Side-chain replacements in a minibinder against a clostridial 4Fe-4S Mo/W bis-MGD-type domain-containing protein

The target was the 4Fe-4S Mo/W bis-MGD-type domain-containing protein from Clostridia.

Target sequence: MTQTKQIICTVCPMGCSITVTGEEGKALECTGHSCPRGERYARSEYEAPVRLLTTVVKTKGHPDTPLLAARTDAAVPKELLFQCMELVKNLEVSAPVHQGDVLLENIAGTGRNLIASADYL

Starting binder sequence: SPNELYNKMEKEAIKLYLKLKKQGKSDEEIADAIAILWIKIIKDMGYKSPSKDNLFLIGMGLVEILNYPN

Predicted structure:
Amino acid sequence: MTQTKQIICTVCPMGCSITVTGEEGKALECTGHSCPRGERYARSEYEAPVRLLTTVVKTKGHPDTPLLAARTDAAVPKELLFQCMELVKNLEVSAPVHQGDVLLENIAGTGRNLIASADYL
Amino acid sequence: SPNELYNKMEKEAIKLYLKLKKQGKSDEEIADAIAILWIKIIKDMGYKSPSKDNLFLIGMGLVEILNYPN
Repeated sequence: MTQTKQIICTVCPMGCSITVTGEEGKALECTGHSCPRGERYARSEYEAPVRLLTTVVKTKGHPDTPLLAARTDAAVPKELLFQCMELVKNLEVSAPVHQGDVLLENIAGTGRNLIASADYL
Repeated sequence: SPNELYNKMEKEAIKLYLKLKKQGKSDEEIADAIAILWIKIIKDMGYKSPSKDNLFLIGMGLVEILNYPN
């Protein structure tokens, strides 16, 4: 069964609206792109989208400040975001934490780390 | 407790997302509303809140996950 998605290209300032037609997980046809880079971007976004995870983790050490901002150090597969969030839900970190400290290595098998976005001293 | 806070923030954000999505609100409008809701929840439980800007970014991430589950 085929489906169609509209993907806004972010490769250049033109912001092309690219229509991708395909099967689940496989792009078959792209239209609306102005350049080969836009086509490759849209196919990749259709087949294997990636996103930076931005979230909070629970903390221990300061009773009035129970959350610390965190993010992955690079984009992770979008299909793994739920699994990443389940792991984050079970995580608790203790002061002191410095910005950039690794809070969880190789989150959900992605090869990416969850890192602190701020200090928690 | 931090567990109670985290669970309430998640539950109420999902409820608000579903409501505003039905109303046709944009992703940014939903994330903004979620950030405001989270500030209230955090403060009502006696905690100091992260900045609205940080909560908005986290809200945008949640909206992305909920728009495209799996």

Every structure and binding outcome described here was predicted by computation, and none was measured.

1. The E64W variant of the binder lost predicted affinity, and the starting design was retained. In the binder's third helix, E64 had formed salt bridges with target R51 and K78. With tryptophan there, the binder could not be placed reliably on the target. A bulky, neutral ring was probably a poor substitute for a carboxylate between these basic residues.

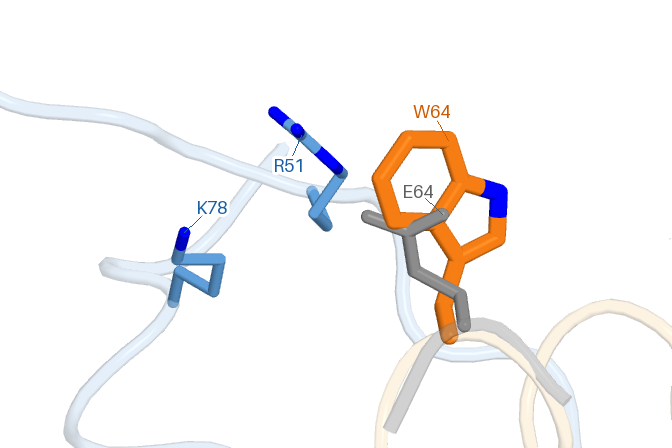
E64W is shown with the old side chain in gray, the new one in orange, and target R51 and K78 in blue. The close-ups each come from a single predicted structure, whose polar contacts are dashed; only those that persist from model to model count as bonds in the text.

2. Under Y6T, the modelled interface became stronger, and the replacement was carried forward. Y6, in the binder's first helix, had rested against target K58 and K89, whereas threonine only grazed target L67. Elsewhere, binder P50 and N54 gained contacts with target L67 and A69 respectively, and binder L57 made a backbone hydrogen bond to target T54. Binder L5 lost touch with target P66, as did binder Y68 with target K78. The benefit may have come from this resettling more than from threonine's own contact.

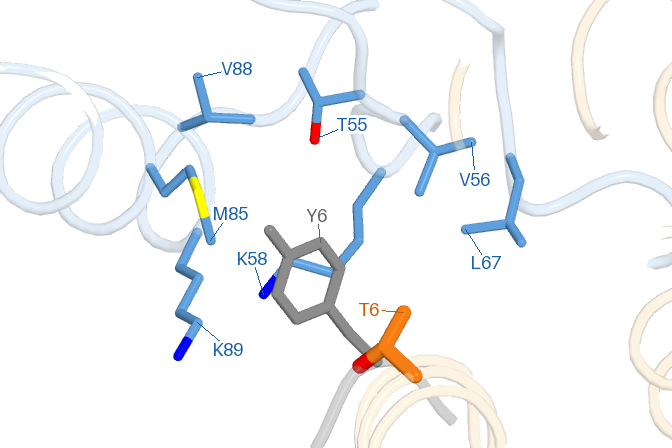
Y6T is shown with nearby target residues, including K58, L67 and K89.

3. Predicted binding of the P50L variant was on par with that of the best design so far, so proline stayed. Either residue in this binder loop lay against target L67, suggesting that both supplied adequate nonpolar surface. Binder L5, T6 and Y68 picked up contacts with target P66, K58 and K78 respectively, perhaps offsetting the loss of those that binder N54 and L57 had made in step 2.

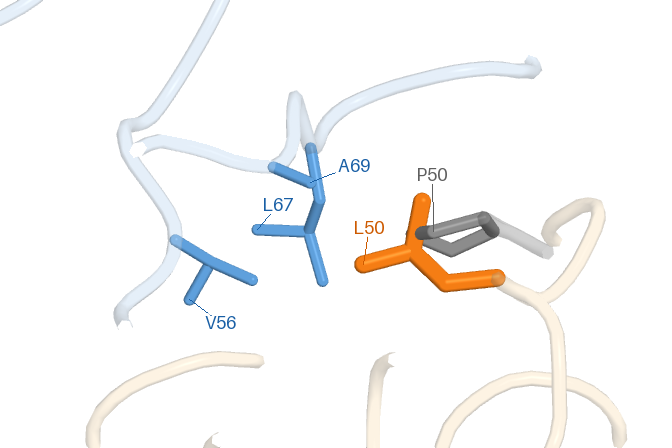
P50L is shown beside target V56, L67 and A69.

4. The E64K variant showed reduced binding in the prediction and was set aside. Glutamate had formed a salt bridge with target R51, which lysine scarcely reached. Binder I65 also lost contact with target M85, although binder Y68 gained a backbone hydrogen bond to target K78. Together with step 1, this suggested that the basic patch favored a negative charge at position 64.

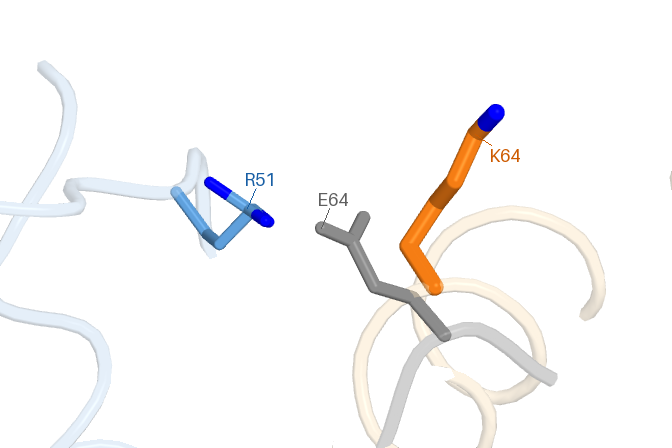
E64K is shown beside target R51.

5. For Y47W, the computed verdict was a greatly impaired binder, and tyrosine was kept. Y47, in a binder loop, had lain against target D64 and P66, but the variant gave no dependable bound arrangement. The larger ring may not have fitted there, although no new contacts were available to confirm this.

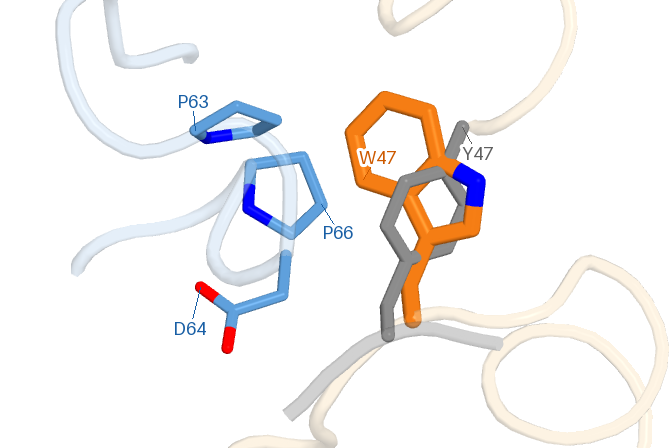
Y47W is shown with target P63, D64 and P66.

6. The I58A variant gained predicted affinity and became the best design so far. In the binder's third helix, isoleucine had contacted T54 and T55 of a target strand, while alanine touched only T55. Binder L5, T6 and Y68 gained contacts with target P66, K58 and K78 respectively, and binder L57 lost its backbone hydrogen bond to target T54. A smaller side chain plausibly let the helix sit more comfortably against the strand.

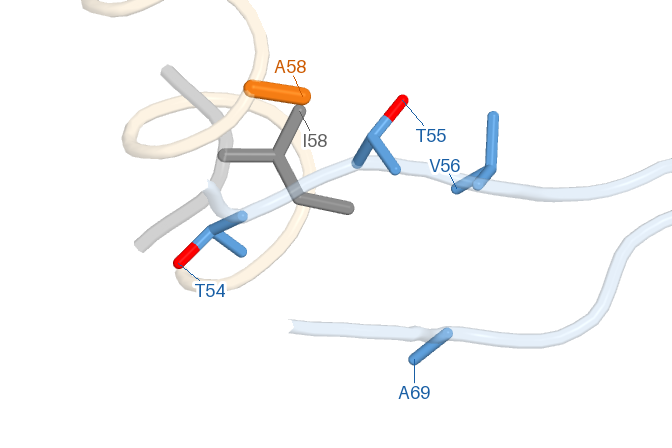
I58A is shown with target T54, T55, V56 and A69.

7. Under Y47F, the predicted interface became neither stronger nor weaker, and the replacement was not adopted. Phenylalanine preserved tyrosine's contacts with target D64 and P66 and also reached P63. The tyrosine hydroxyl therefore seemed dispensable, with the six-membered ring providing the useful surface.

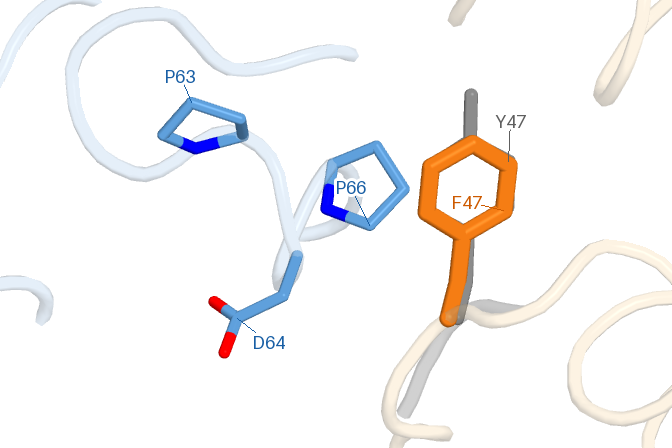
Y47F is shown with target P63, D64 and P66.

8. Computed binding of the I42L variant matched that of the best design so far, and isoleucine remained. From the binder's second helix, both isomers touched target L67, as might be expected of similarly sized hydrophobic side chains. Binder P2 lost its contact with target P66 at no evident cost.

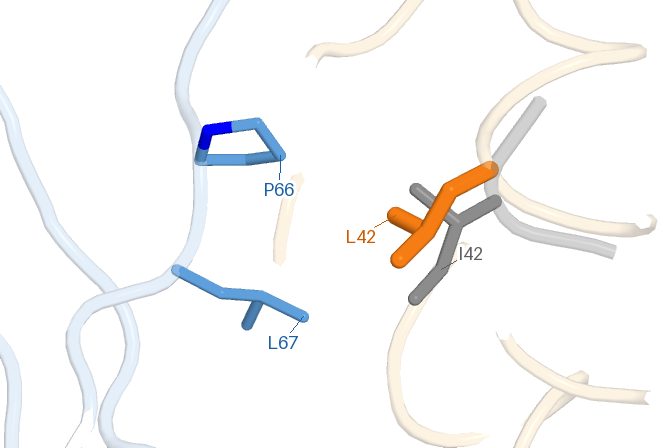
I42L is shown beside target P66 and L67.

9. The Y47H variant showed reduced predicted binding and was dropped. Histidine stayed against target P66 and formed a hydrogen bond to the backbone of target P63, but neither it nor binder K48 remained packed against target D64. The new bond apparently did not compensate for exchanging tyrosine's ring for a smaller, more polar one.

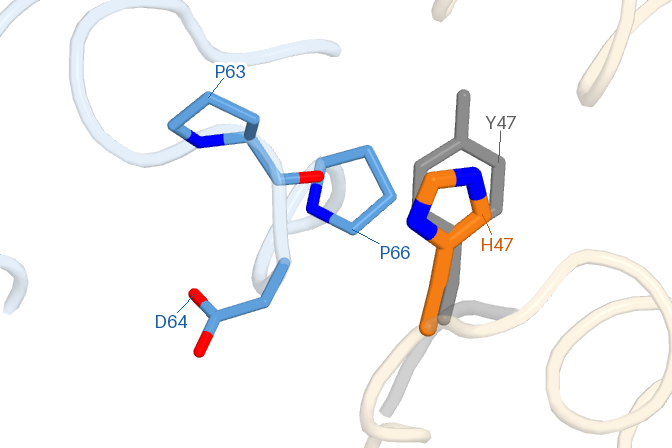
Y47H is shown with target P63, D64 and P66.

10. The prediction for Y47I was an impaired binder, so tyrosine again stayed. Isoleucine still touched target D64 and P66, but binder K48 lost its packing and salt bridge with D64. Binder Y68 also parted from target K78, while binder P50 gained contact with target V56. A branched aliphatic side chain may have supported the neighboring lysine less well than a flat six-membered ring did.

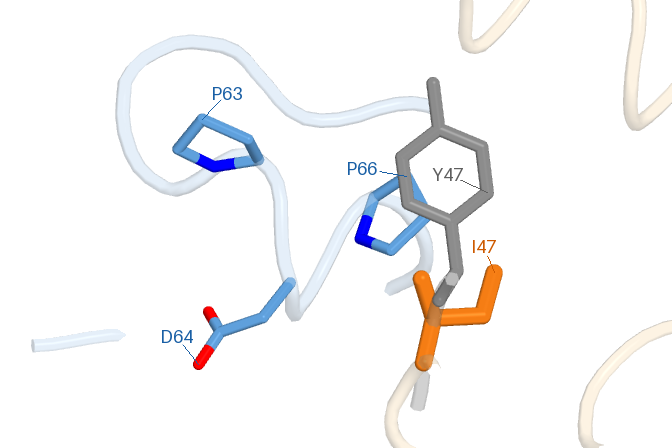
Y47I is shown with target P63, D64 and P66.

11. The A58S variant kept its predicted affinity, and alanine was retained. Where alanine had sat against target T55, serine only brushed T54, T55 and V56. Read alongside step 6, this suggested that small size mattered more at binder position 58 than hydrophobicity or extensive contact.

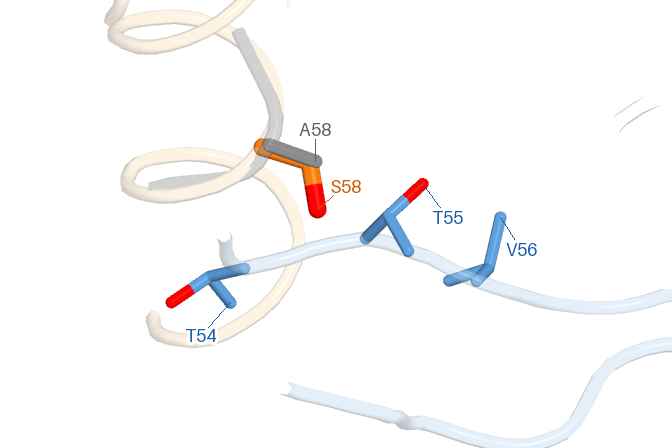
A58S is shown beside target T54, T55 and V56.

12. Under N70M, the strength of the modelled interface was essentially unchanged, and asparagine was kept. At the binder's C-terminus, asparagine had made marginal contact with target F82, whereas methionine lay against target E79. A contact from a potentially mobile chain end to a charged residue probably offered little.

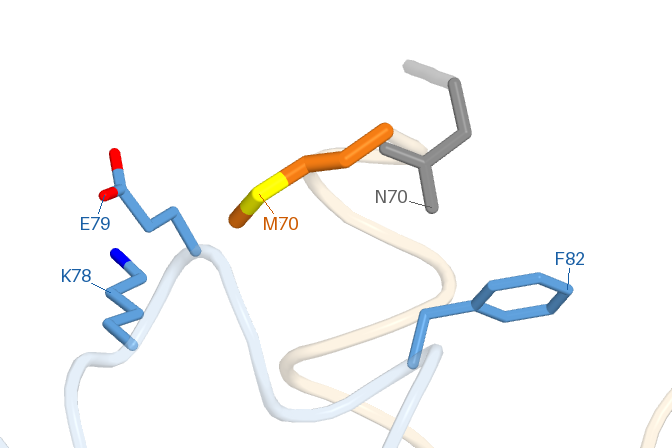
N70M is shown with target K78, E79 and F82.

13. The N3E variant was predicted to bind about as well as the best design so far and was not carried forward. In the binder's first helix, the hydrogen bond from asparagine to target K58 gave way to a salt bridge from glutamate. Charged groups pay a price for shedding water, which may explain why the ion pair brought no advantage.

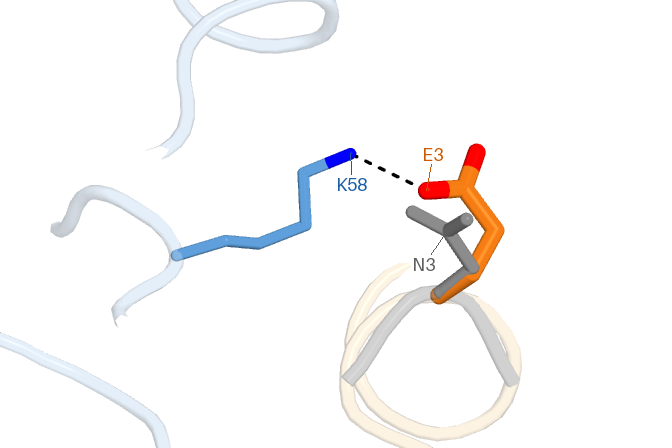
N3E is shown beside target K58.

14. The G61S variant showed improved predicted binding and became the best design so far. Glycine, in the binder's third helix, had made no consistent contact with the target, whereas serine formed a hydrogen bond to the backbone of target T54. Its short polar side chain probably tied the helix to the strand, and replacing flexible glycine may also have steadied the helix.

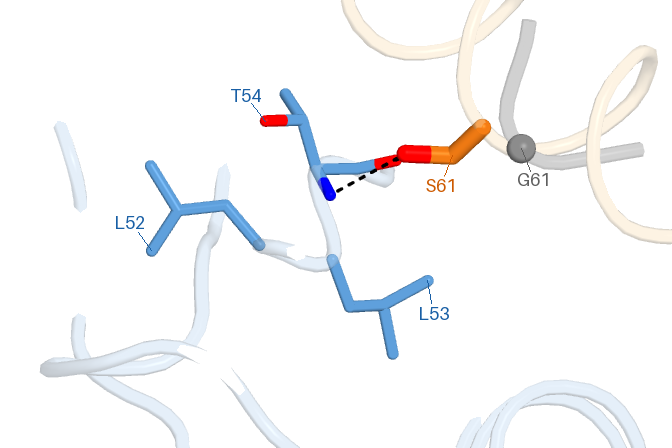
G61S is shown with target L52, L53 and T54.

15. For T6Y, the computed verdict was an equivalent binder, and threonine stayed. Tyrosine kept threonine's contact with target K58 and added one with K89, while binder E10 no longer lay close to the like-charged target E86. These contacts did not explain the lack of change. Since this reversed step 2 without penalty, threonine's earlier advantage apparently depended on the surrounding design, which now included A58 and S61.

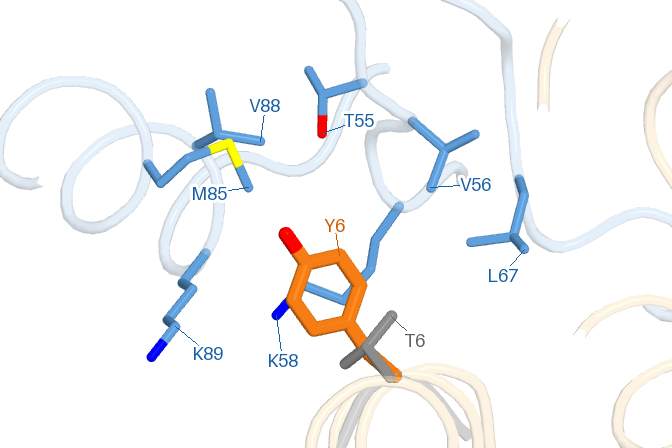
T6Y is shown with nearby target residues, including K58, L67 and K89.

16. The P69L variant retained its predicted affinity and was not adopted. Proline, in the binder's terminal loop, had lacked a stable partner. Leucine reached target F82, and binder Y68 gained contact with target E79. Although leucine suits an aromatic surface, extra contact near the chain end seemed to count for little, as in step 12.

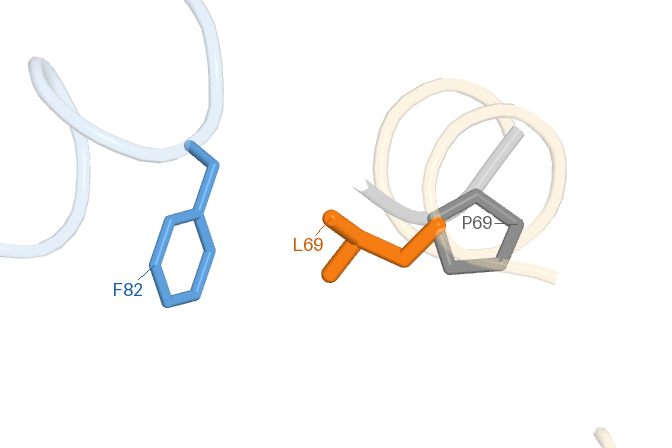
P69L is shown beside target F82.

17. Under N54E, the computed interface was neither stronger nor weaker, so asparagine remained. Both residues touched target A69 from the binder's third helix. Binder L57 gained a backbone hydrogen bond to target T54, and binder S61 gained a further hydrogen bond to that residue. The contacts left it unclear why these additions brought no benefit.

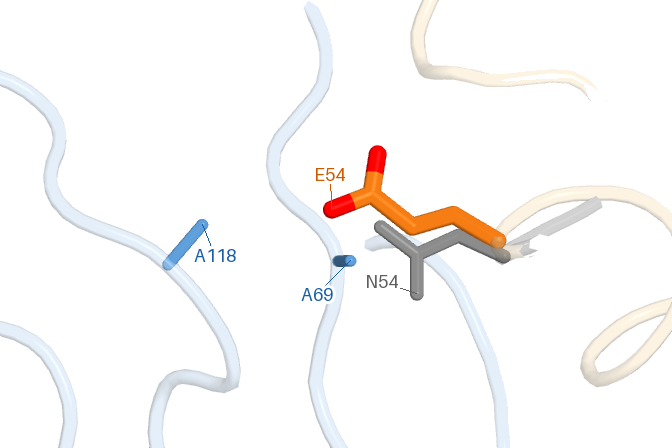
N54E is shown with target A69 and A118.

18. Predicted binding of the L55I variant was level with that of the best design so far, and leucine was kept. Both side chains, in the binder's third helix, only skimmed target V56, so the altered branching probably had little to act on. Binder E10 was no longer close to target E86, again without an evident gain.

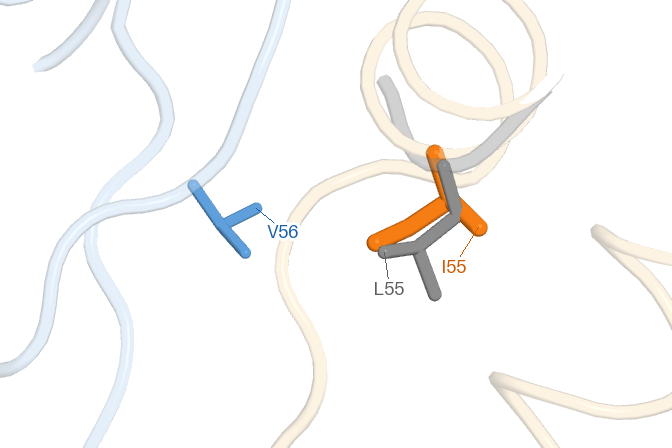
L55I is shown beside target V56.

The best design overall carried Y6T, I58A and G61S. It ranked far above the starting design in predicted binding, and its interface was modelled with confidence.

Final binder sequence: SPNELTNKMEKEAIKLYLKLKKQGKSDEEIADAIAILWIKIIKDMGYKSPSKDNLFLAGMSLVEILNYPN

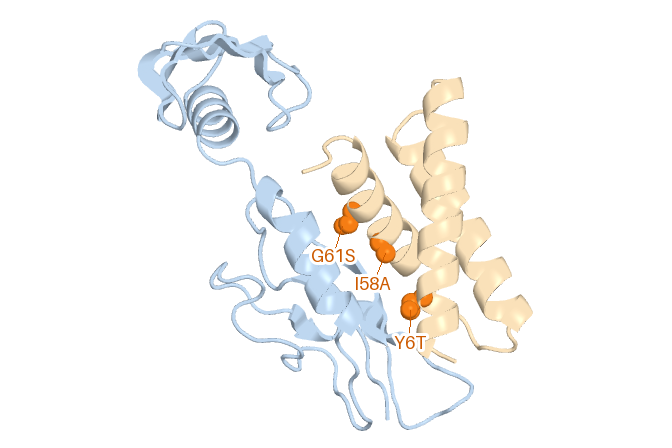
The whole final complex is shown with the target in pale blue, the binder in pale orange, and the side chains that differ from the start as orange spheres.

The predictions favored a binder that presented small side chains to the target strand at T54 and T55: alanine or serine at position 58, and at position 61 a serine able to hydrogen-bond to the target backbone. They also favored glutamate at binder position 64, facing target R51 and K78, and tyrosine or phenylalanine at position 47, resting on target D64 and P66 beside the salt bridge from binder K48 to D64. Hydrophobic contacts ran from binder L5, M9, I42 and P50 to target L67, and from binder I65 to target L81, F82 and M85. Of these binder positions, only 42 and 50 were varied, and both accepted leucine.

Threonine at binder position 6 helped in the starting context but was later interchangeable with tyrosine, and the replacements at positions 3, 54, 55, 69 and 70 made little difference, even when they added contacts. The binder residues to avoid, by these predictions, were a side chain as bulky as isoleucine at 58, glycine at 61, lysine or tryptophan at 64, and histidine, isoleucine or especially tryptophan at 47.